# Reading a minibinder's interface with a Rieske domain-containing protein

The starting design is a 63-residue minibinder with three helices, set against a Rieske domain-containing protein from a Deltaproteobacteria bacterium.

Target: MTARTLGLLISLSLFVAADSAHASGTSALAQELTRSQQVNKRVVNVWWLPLEYWLAAAQELKKPAQEIDDVRKLFRYYLIIAVLDARVLDDGKLEPATHAEIGPHLQIRRNGKPVEILRDVDPRVARRVGELSYLLKTSLSMLGVGLRIFFLPNIDDDGRPLLQGASRGLLTIRYAPGEDEDAFEYVWHAPLTAVAGPQTCPDGGESLEAHWAYCPWHGIKLRGE

Starting design: MNEEFLEELFEILDEFFDEYDEKLGIEDDDQINAEEFQDDLDEFFEDYFEERGMTPEEFFALF

Structure prediction before any mutation:
Amino acid sequence: MTARTLGLLISLSLFVAADSAHASGTSALAQELTRSQQVNKRVVNVWWLPLEYWLAAAQELKKPAQEIDDVRKLFRYYLIIAVLDARVLDDGKLEPATHAEIGPHLQIRRNGKPVEILRDVDPRVARRVGELSYLLKTSLSMLGVGLRIFFLPNIDDDGRPLLQGASRGLLTIRYAPGEDEDAFEYVWHAPLTAVAGPQTCPDGGESLEAHWAYCPWHGIKLRGE
Amino acid sequence: MNEEFLEELFEILDEFFDEYDEKLGIEDDDQINAEEFQDDLDEFFEDYFEERGMTPEEFFALF
């Protein structure tokens, strides 16, 4: 199997899953939140999974109102990311990296500040994530078994959420699983368009990303500063 | 998402969560190790499908 063939299969799996769910809120969020790279026989996918994603997942899976309320109350205190790092071996078998192999090589910055991965989490959050993450895992087909979830703190000194999909923010992840030449970097700007909706250029009526400060075609300021 | 798949998946997860809560005696203000929880869930899935002559990879590939 060539690296091109593997890349096509993984891309098709992601597109098929996205197409299958394109009428749902989780599909639009997942597309905006996915960062994917393939180098040779290695596939690296990284996601930021904000509270808005987990709420959409709980609603899509038709969870009871109490469970959706638990997600709303508990998940906002966590920055949650998912990582898939898998190699395709010569015999076609997949060799996904473990949680322990990935975690030490992640460097995560929330709004420019370093954030450390938590060892321990609220069991209610862990359970709900373990359940709700299967929407994403199934979209990855056979690679879904390699999806690893990391939890980081997302609260300030007053206990308020720091990074949200609906508010101005920046998430940066550097993943360096080997030497520096193999490092991967990923950036998300909030507000997310799938959450906040697109902006409209007042001059041309163009649909613009929610986090943009200016229309790139007309130079018009879009949000106050 | 296939409804039959979801029903089977949630039955598997309910079985795991019941066993996990009972074995560990988890209380409201406890915390659990996130890596260990994921490893234990993965191991449970592997055992579940091994009894059925398949792997979790094969299961995810069906859907």
């Amino acid at each position: 199997m060539t690296a091109r063939t593997l890349g096509l299969l993984i891309s098709l799996s992601l597109f098929v899953a996205a197409d299958s769910a394109h009428a749902s809120g989780t599909s639009a969020l997942a597309q905006e939140l996915t960062r994917s790279q393939q180098v040779n026989k290695r596939v690296v996918n990284v996601w930021w999974l904000p509270l808005e994603y987990w709420l959409a997942a709980a609603q899509e899976l038709k969870k009871p109102a109490q469970e959706i309320d638990d997600v709303r109350k508990l998940f906002r205190y966590y920055l949650i990311i998912a990582v898939l790092d898998a190699r395709v071996l010569d015999d076609g078998k997949l060799e996904p990296a473990t949680h322990a192999e990935i975690g030490p090589h992640l460097q995560i910055r929330r709004n420019g500040k370093p954030v450390e991965i938590l060892r321990d989490v609220d069991p209610r959050v862990a359970r709900r994530v373990g359940e709700l993450s299967y929407l994403l895992k199934t979209s990855l087909s056979m690679l879904g078994v390699g999806l690893r979830i990391f939890f980081l703190p997302n609260i300030d000194d007053d206990g308020r959420p720091l990074l949200q999909g609906a508010s101005r923010g920046l998430l940066t992840i550097r993943y360096a699983p080997g030497e520096d030449e193999d490092a991967f970097e990923y950036v998300w700007h909030a507000p997310l368009t799938a959450v906040a909706g697109p902006q409209t250029c007042p001059d041309g009526g163009e649909s613009l990303e929610a986090h943009w400060a200016y229309c790139p075609w007309h130079g018009i300021k879009l949000r106050g500063e | 998402m296939n409804e039959e798949f979801l029903e089977e998946l949630f039955e598997i997860l309910d079985e795991f969560f019941d066993e996990y809560d009972e074995k560990l005696g988890i209380e409201d203000d406890d915390q659990i190790n996130a890596e260990e929880f994921q490893d234990d869930l993965d191991e449970f899935f592997e055992d579940y499908f091994e009894e059925r002559g398949m792997t979790p990879e094969e299961f995810f590939a069906l859907f």

The binder's first and third helices lie against a largely helical surface that includes target Arg127, Tyr134 and Val145. Its second helix reaches target His99 and the strand carrying Arg148, while the preceding loop pairs backbone to backbone with target Val121.

All structures and outcomes here are a model's predictions, not laboratory measurements. Each variant is compared with the parent sequence, the best design up to that point.

## Met1 to Tyr, Asp28 to Asn, Leu41 to Phe

Met1 has no steady contact, Asp28 grazes target Arg124, and Leu41 rests on target Gly130. Is this variant likely to gain or lose affinity?

Prediction: Likely to lose it. Tyr1 finds target Leu135 and Phe41 adds target Tyr134, but Asn28 sits free, and contacts with target Arg127 and Val145 drop out elsewhere. The added rings may unsettle neighboring packing.

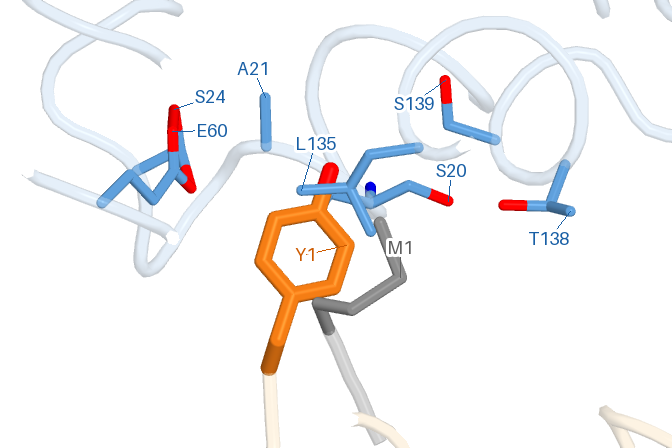
Met1 to Tyr near target Leu135, with the old side chain gray, the new one orange and target residues blue. Dashes in these pictures mark polar contacts in a single prediction; some don't hold up in repeat predictions, and the text doesn't count them.

## Phe5 to Tyr, Phe45 to Tyr, Ala61 to Leu

Phe5 makes no lasting contact, Phe45 packs against target Tyr134, and Ala61 brushes target Ser141 and Met142. Would these replacements disrupt binding?

Prediction: No, binding looks undisturbed. Tyr45 keeps its packing and hydrogen-bonds to the backbone of target Gly130, while Tyr5 and Leu61 stay clear. The extra bond brings no net gain in this combination.

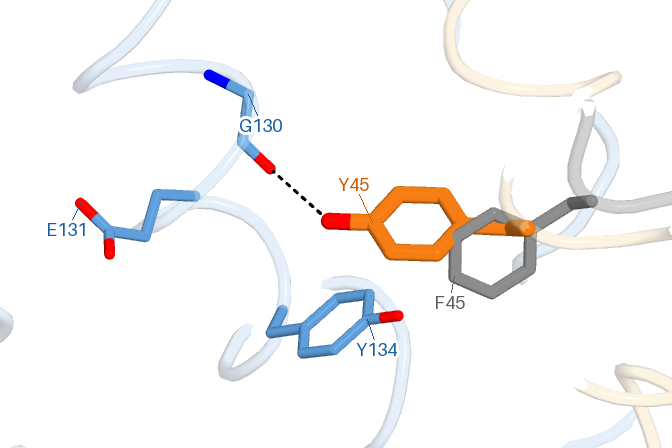
Phe45 to Tyr beside target Gly130, Glu131 and Tyr134.

## Leu6 to Ile, Leu13 to Glu, Glu35 to Lys

Leu6 touches target Leu61, Leu13 meets target Glu131, and Glu35 lies against target His99 and Ala100. Would this variant be preferred over the parent sequence?

Prediction: No, the parent is expected to bind better. Ile6 only skims the target, Glu13 shifts to target Tyr134, and Lys35 keeps the same partners. Looser packing, an acid near target Glu131 or the charge reversal could each contribute.

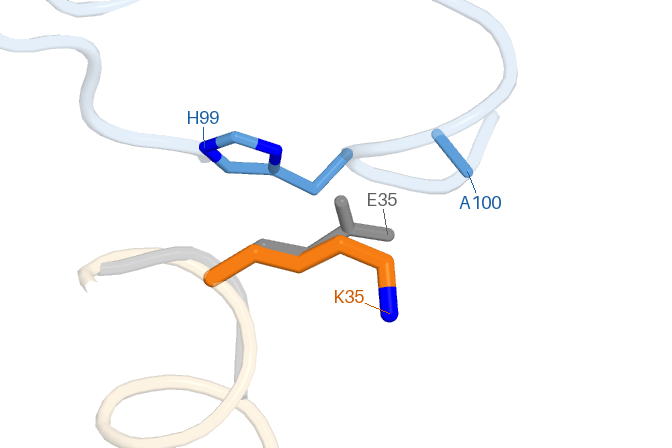
Glu35 to Lys beside target His99 and Ala100.

## Leu9 to Ile, Phe10 to Tyr, Glu57 to Asp

Leu9 contacts target Tyr134, Phe10 spans target Leu61, Lys63 and Glu131, and Glu57 meets target Val145. Does the binder bind better with these replacements?

Prediction: No, probably worse. Ile9 keeps its partner, Tyr10 loses target Lys63, and Asp57 moves to target Met142. Binder Phe37 also leaves target Arg127, so small shifts may add up.

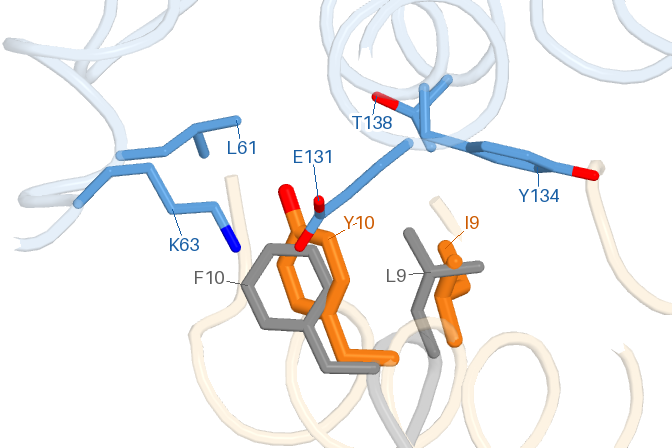
Phe10 to Tyr and Leu9 to Ile among target Leu61, Lys63, Glu131 and Tyr134.

## Gln38 to Leu

Gln38, in the second helix, packs against target Ile149 and hydrogen-bonds to its backbone. Is affinity likely to rise or fall?

Prediction: Likely neither. Leu38 gives up the bond but keeps the packing. A hydrophobic contact with isoleucine may make up the difference.

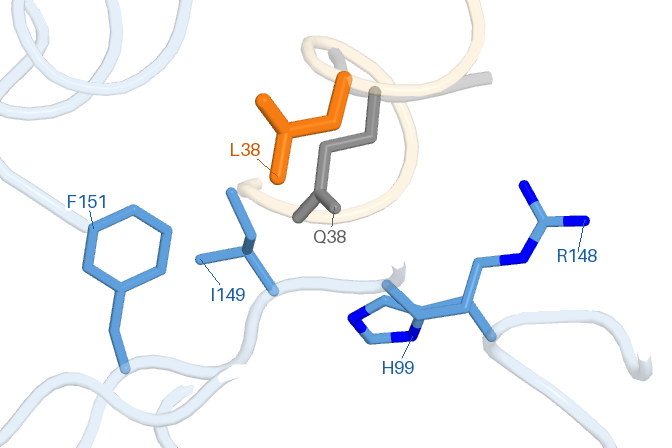
Gln38 to Leu near target Arg148, Ile149 and Phe151.

## Leu13 to Pro

Leu13 sits midway along the first helix, against target Glu131. Would proline disrupt binding?

Prediction: Yes, modelled binding suffers. Pro13 has no steady contact, and a new bond from binder Glu35 to the backbone of target Ala100 does not compensate. Proline lacks the amide hydrogen a helix needs, so it probably distorts this one.

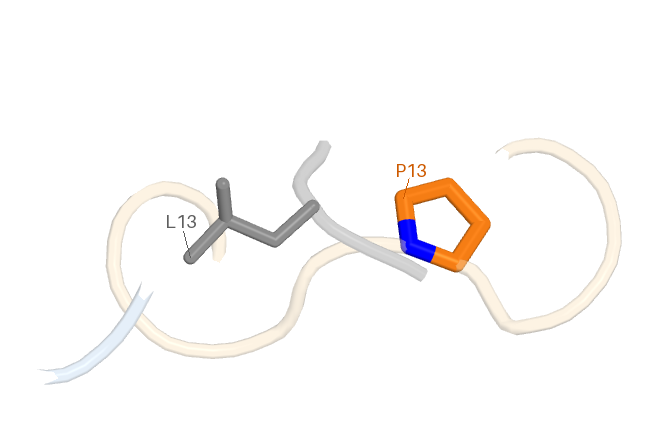
Leu13 to Pro, with the old binder laid onto the new pose and no target residue close enough to draw.

## Phe5 to Ser, Asn33 to Gln, Phe60 to Trp

Phe5 sits free, and Asn33 grazes target Arg119 and Asp120. Phe60 nestles among target Tyr134, Lys137, Thr138, Ser141, Gly144 and Val145. Would the variant be preferred?

Prediction: No, the parent sequence should bind better. Ser5 stays free and Gln33 packs against target Arg119, but Trp60 retains only target Tyr134 and Thr138. Tryptophan may be too large for this hollow, though it is not tested alone.

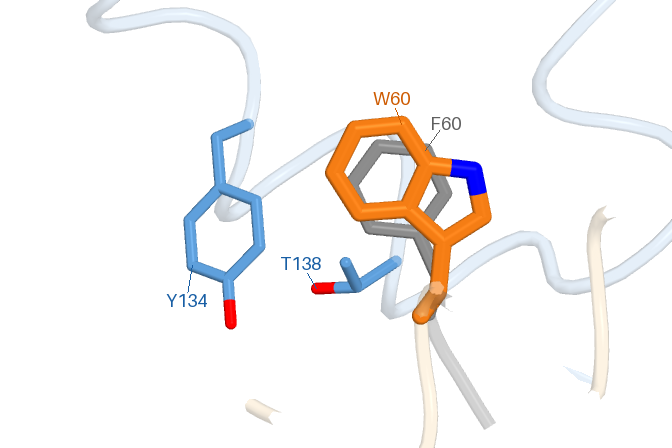
Phe60 to Trp beside target Tyr134 and Thr138, with the old binder laid onto the new pose.

## Phe10 to Trp, Gln31 to Met, Leu41 to Met

Phe10 touches target Leu61, Lys63 and Glu131, Gln31 lies on target Asp120 and Val121, and Leu41 covers target Gly130. Does this variant bind better?

Prediction: No, about the same. All those contacts persist, with Met31 adding target Asp122 and Met41 adding target Tyr134. These sites seem to have spare room, but touching more residues need not help.

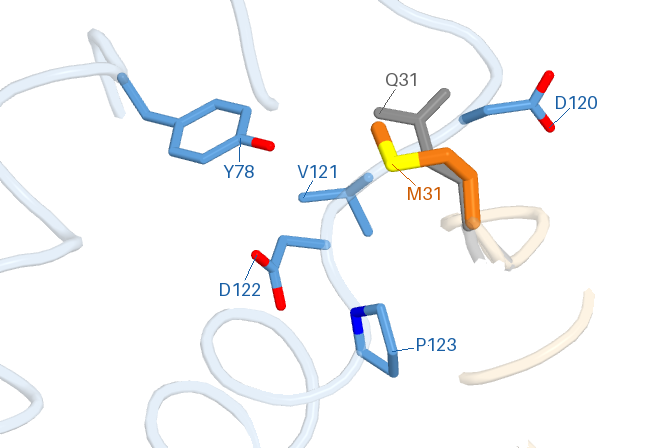
Gln31 to Met along target Asp120, Val121 and Asp122.

## Glu57 to Asp

Glu57, in the third helix, leans on target Val145. Is the shorter acid alone likely to gain or lose affinity?

Prediction: Affinity probably holds. Asp57 trades that contact for target Met142. This suggests that the earlier loss involving Asp57 owes more to Ile9, Tyr10 or the combination.

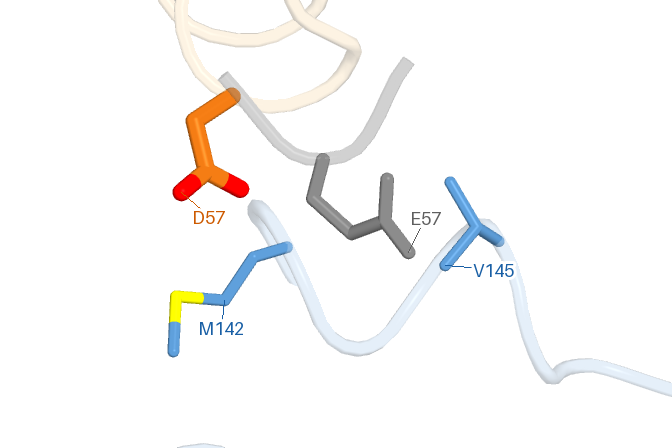
Glu57 to Asp near target Met142 and Val145.

## Phe5 to Trp

Phe5, early in the first helix, has no regular partner on the target. Would a larger ring disrupt binding?

Prediction: No, binding appears unaffected. Trp5 also makes no steady contact, which probably explains the tolerance, although binder Phe37 slips off target Arg127.

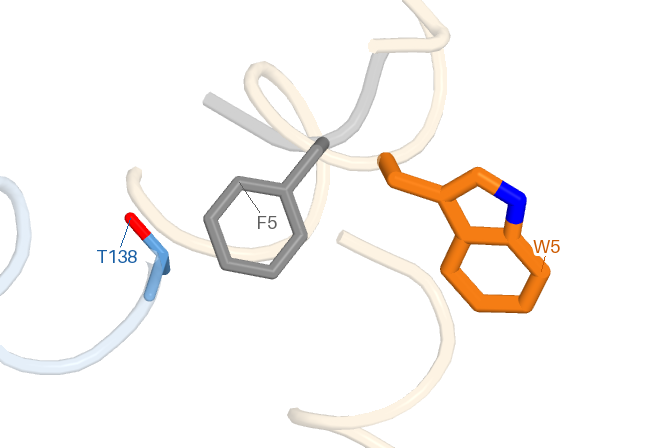
Phe5 to Trp near target Thr138.

## Leu41 to Gln

Leu41, in the second helix, packs against target Gly130. Would glutamine be preferred here?

Prediction: Yes, it is expected to bind better, and this variant becomes the parent sequence. Gln41 keeps the packing and hydrogen-bonds to the backbone of target Gly130, while binder Glu57 gains target Met142. Glycine leaves its backbone accessible, which probably rewards an amide able to bond where leucine, phenylalanine and methionine only pack.

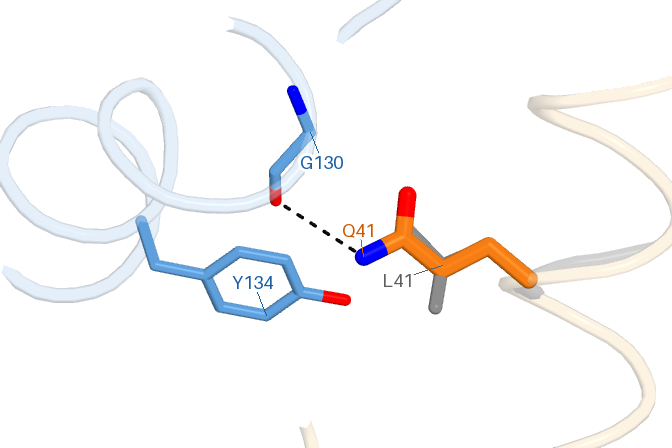
Leu41 to Gln beside target Gly130 and Tyr134.

## Asp42 to Asn, Phe60 to Met, Phe63 to Tyr

Asp42 forms a salt bridge with target Arg148. Phe60 contacts target Tyr134, Thr138, Gly144 and Val145, and Phe63 also touches target Thr138. Does the binder do better with these replacements?

Prediction: No, about the same. Asn42 loses the bridge, Tyr63 disengages, and Met60 settles on target Tyr134, Lys137 and Thr138. New packing by binder Met1, Phe5 and Leu6 may offset the losses.

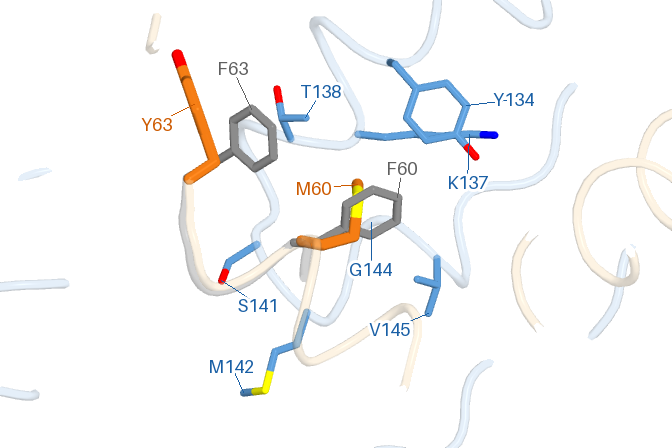
Phe60 to Met and Phe63 to Tyr near target Tyr134, Lys137 and Thr138.

## Leu9 to His, Phe10 to Leu, Glu35 to Leu

Leu9 meets target Tyr134, Phe10 meets target Leu61 and Glu131, and Glu35 meets target His99 and Ala100. Is affinity likely to rise or fall?

Prediction: Likely to fall. His9 loses contact and Leu35 lets go of target Ala100, although Leu10 adds target Tyr134. Reduced hydrophobic packing at position 9 or the missing acid at 35 could be responsible.

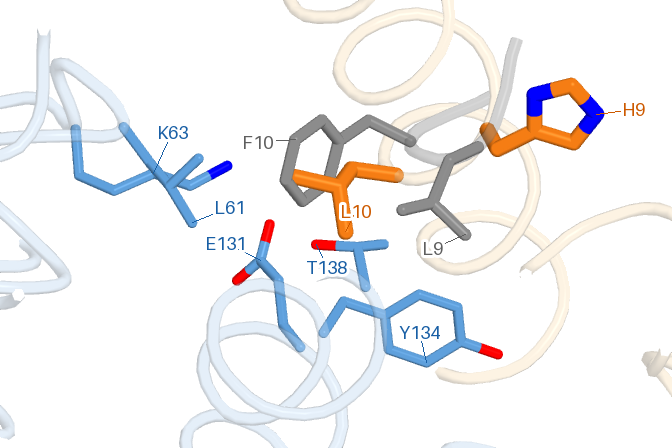
Phe10 to Leu and Leu9 to His near target Leu61, Glu131 and Tyr134.

## Ile26 to Val

Ile26, in the loop after the first helix, touches target Pro123. Would trimming it disrupt binding?

Prediction: No, binding looks intact. Val26 no longer reaches the target, suggesting that this contact contributes little.

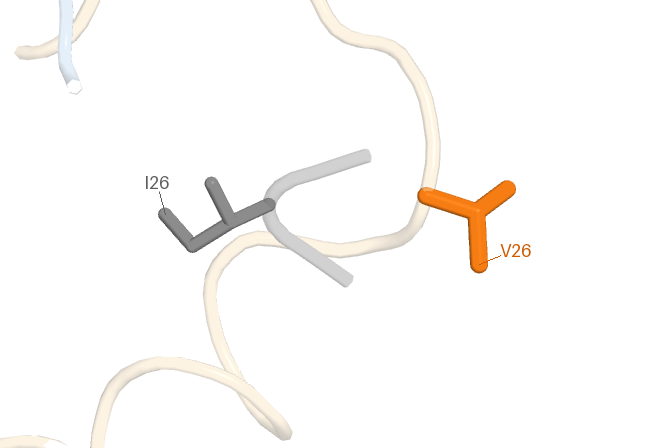
Ile26 to Val, with the old binder overlaid on the new pose and no target residue near enough to show.

## Tyr20 to Trp, Asp29 to Thr, Ile32 to Val

Tyr20 has no steady contact, and Asp29 skims target Pro123. Ile32 bonds through its backbone to target Val121 and packs against target Pro123 and Ala126. Would this variant be preferred?

Prediction: Yes, it should bind better, and it becomes the parent sequence. Locally, little changes: Trp20 grazes target Arg127, Thr29 still skims target Pro123, and Val32 gives up only target Ala126.

Farther away, binder Asp14 and Asp42 gain salt bridges to target Lys63 and Lys137. Binder Phe17 moves from target Arg127 to Tyr134, while binder Leu9 and Phe10 shed contacts. A reseated first helix may explain the gain, but no single replacement can take the credit.

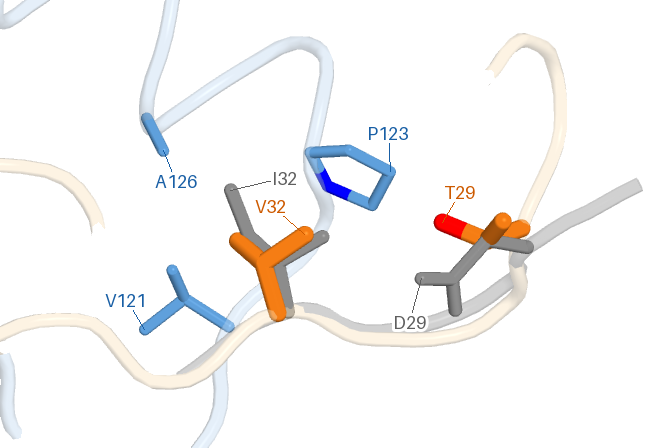
Ile32 to Val and Asp29 to Thr beside target Val121, Pro123 and Ala126.

## Asp30 to Lys, Asn33 to Ser, Glu35 to Gln

Asp30 brushes target Val121, Asp122 and Pro123, Asn33 grazes target Arg119 and Asp120, and Glu35 rests on target His99 and Ala100. Does this variant bind better?

Prediction: No, it is predicted to bind far worse. The new side chains keep nearly the same neighbors, so local contacts do not explain the drop. Binder Asp14 loses its salt bridge and Phe17 returns to target Arg127, hinting that the first helix slides back.

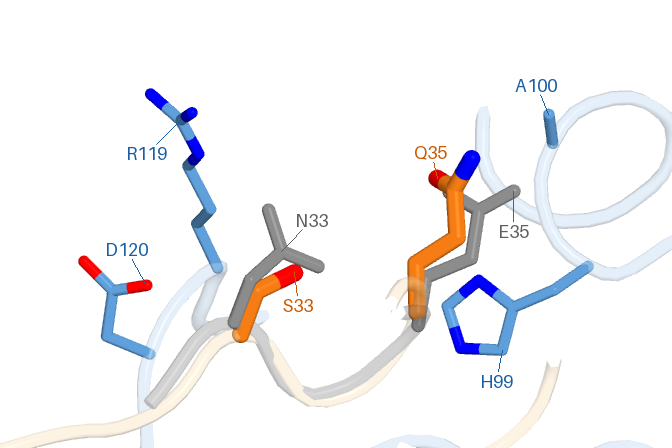
Glu35 to Gln and Asn33 to Ser near target His99, Ala100, Arg119 and Asp120.

## What this target wants

The best design carries Tyr20 to Trp, Asp29 to Thr, Ile32 to Val and Leu41 to Gln. It is predicted to bind far better than the start, with a confidently modelled interface.

Final design: MNEEFLEELFEILDEFFDEWDEKLGIEDTDQVNAEEFQDDQDEFFEDYFEERGMTPEEFFALF

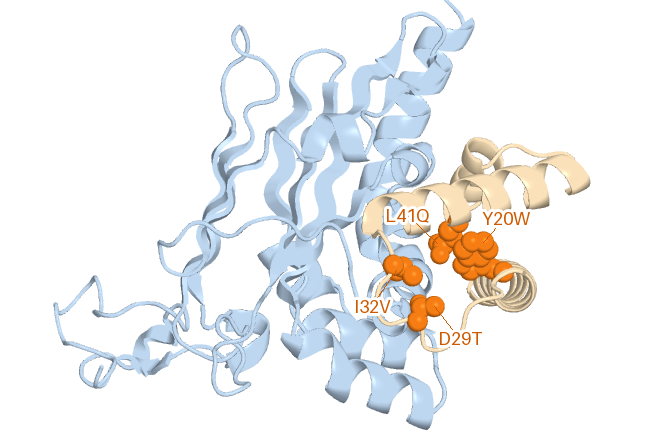
The final complex, with the target pale blue, the binder pale orange and side chains that differ from the start as orange spheres.

The predictions favor hydrophobic binder residues at 13, 17, 45 and 60 around target Tyr134, with Phe10 on target Leu61 and Phe37 on target Arg127. Binder Val32 and Ala34 supply backbone bonds to target Val121 and Arg119. Glutamine at 41, bonding to target Gly130, is the only replacement that helps on its own, while Trp20, Thr29 and Val32 are supported as a set.

The best model also pairs binder Asp14, Asp21 and Asp42 with the target's lysines and arginines, though the bridge at 42 appears expendable in one combination. Binder positions 5, 26, 38 and 57 tolerate the single replacements tried.

The predictions argue against proline at 13 and, less firmly, tryptophan at 60. They also favor keeping Glu35, since every variant replacing it fares worse, although each carries other changes too.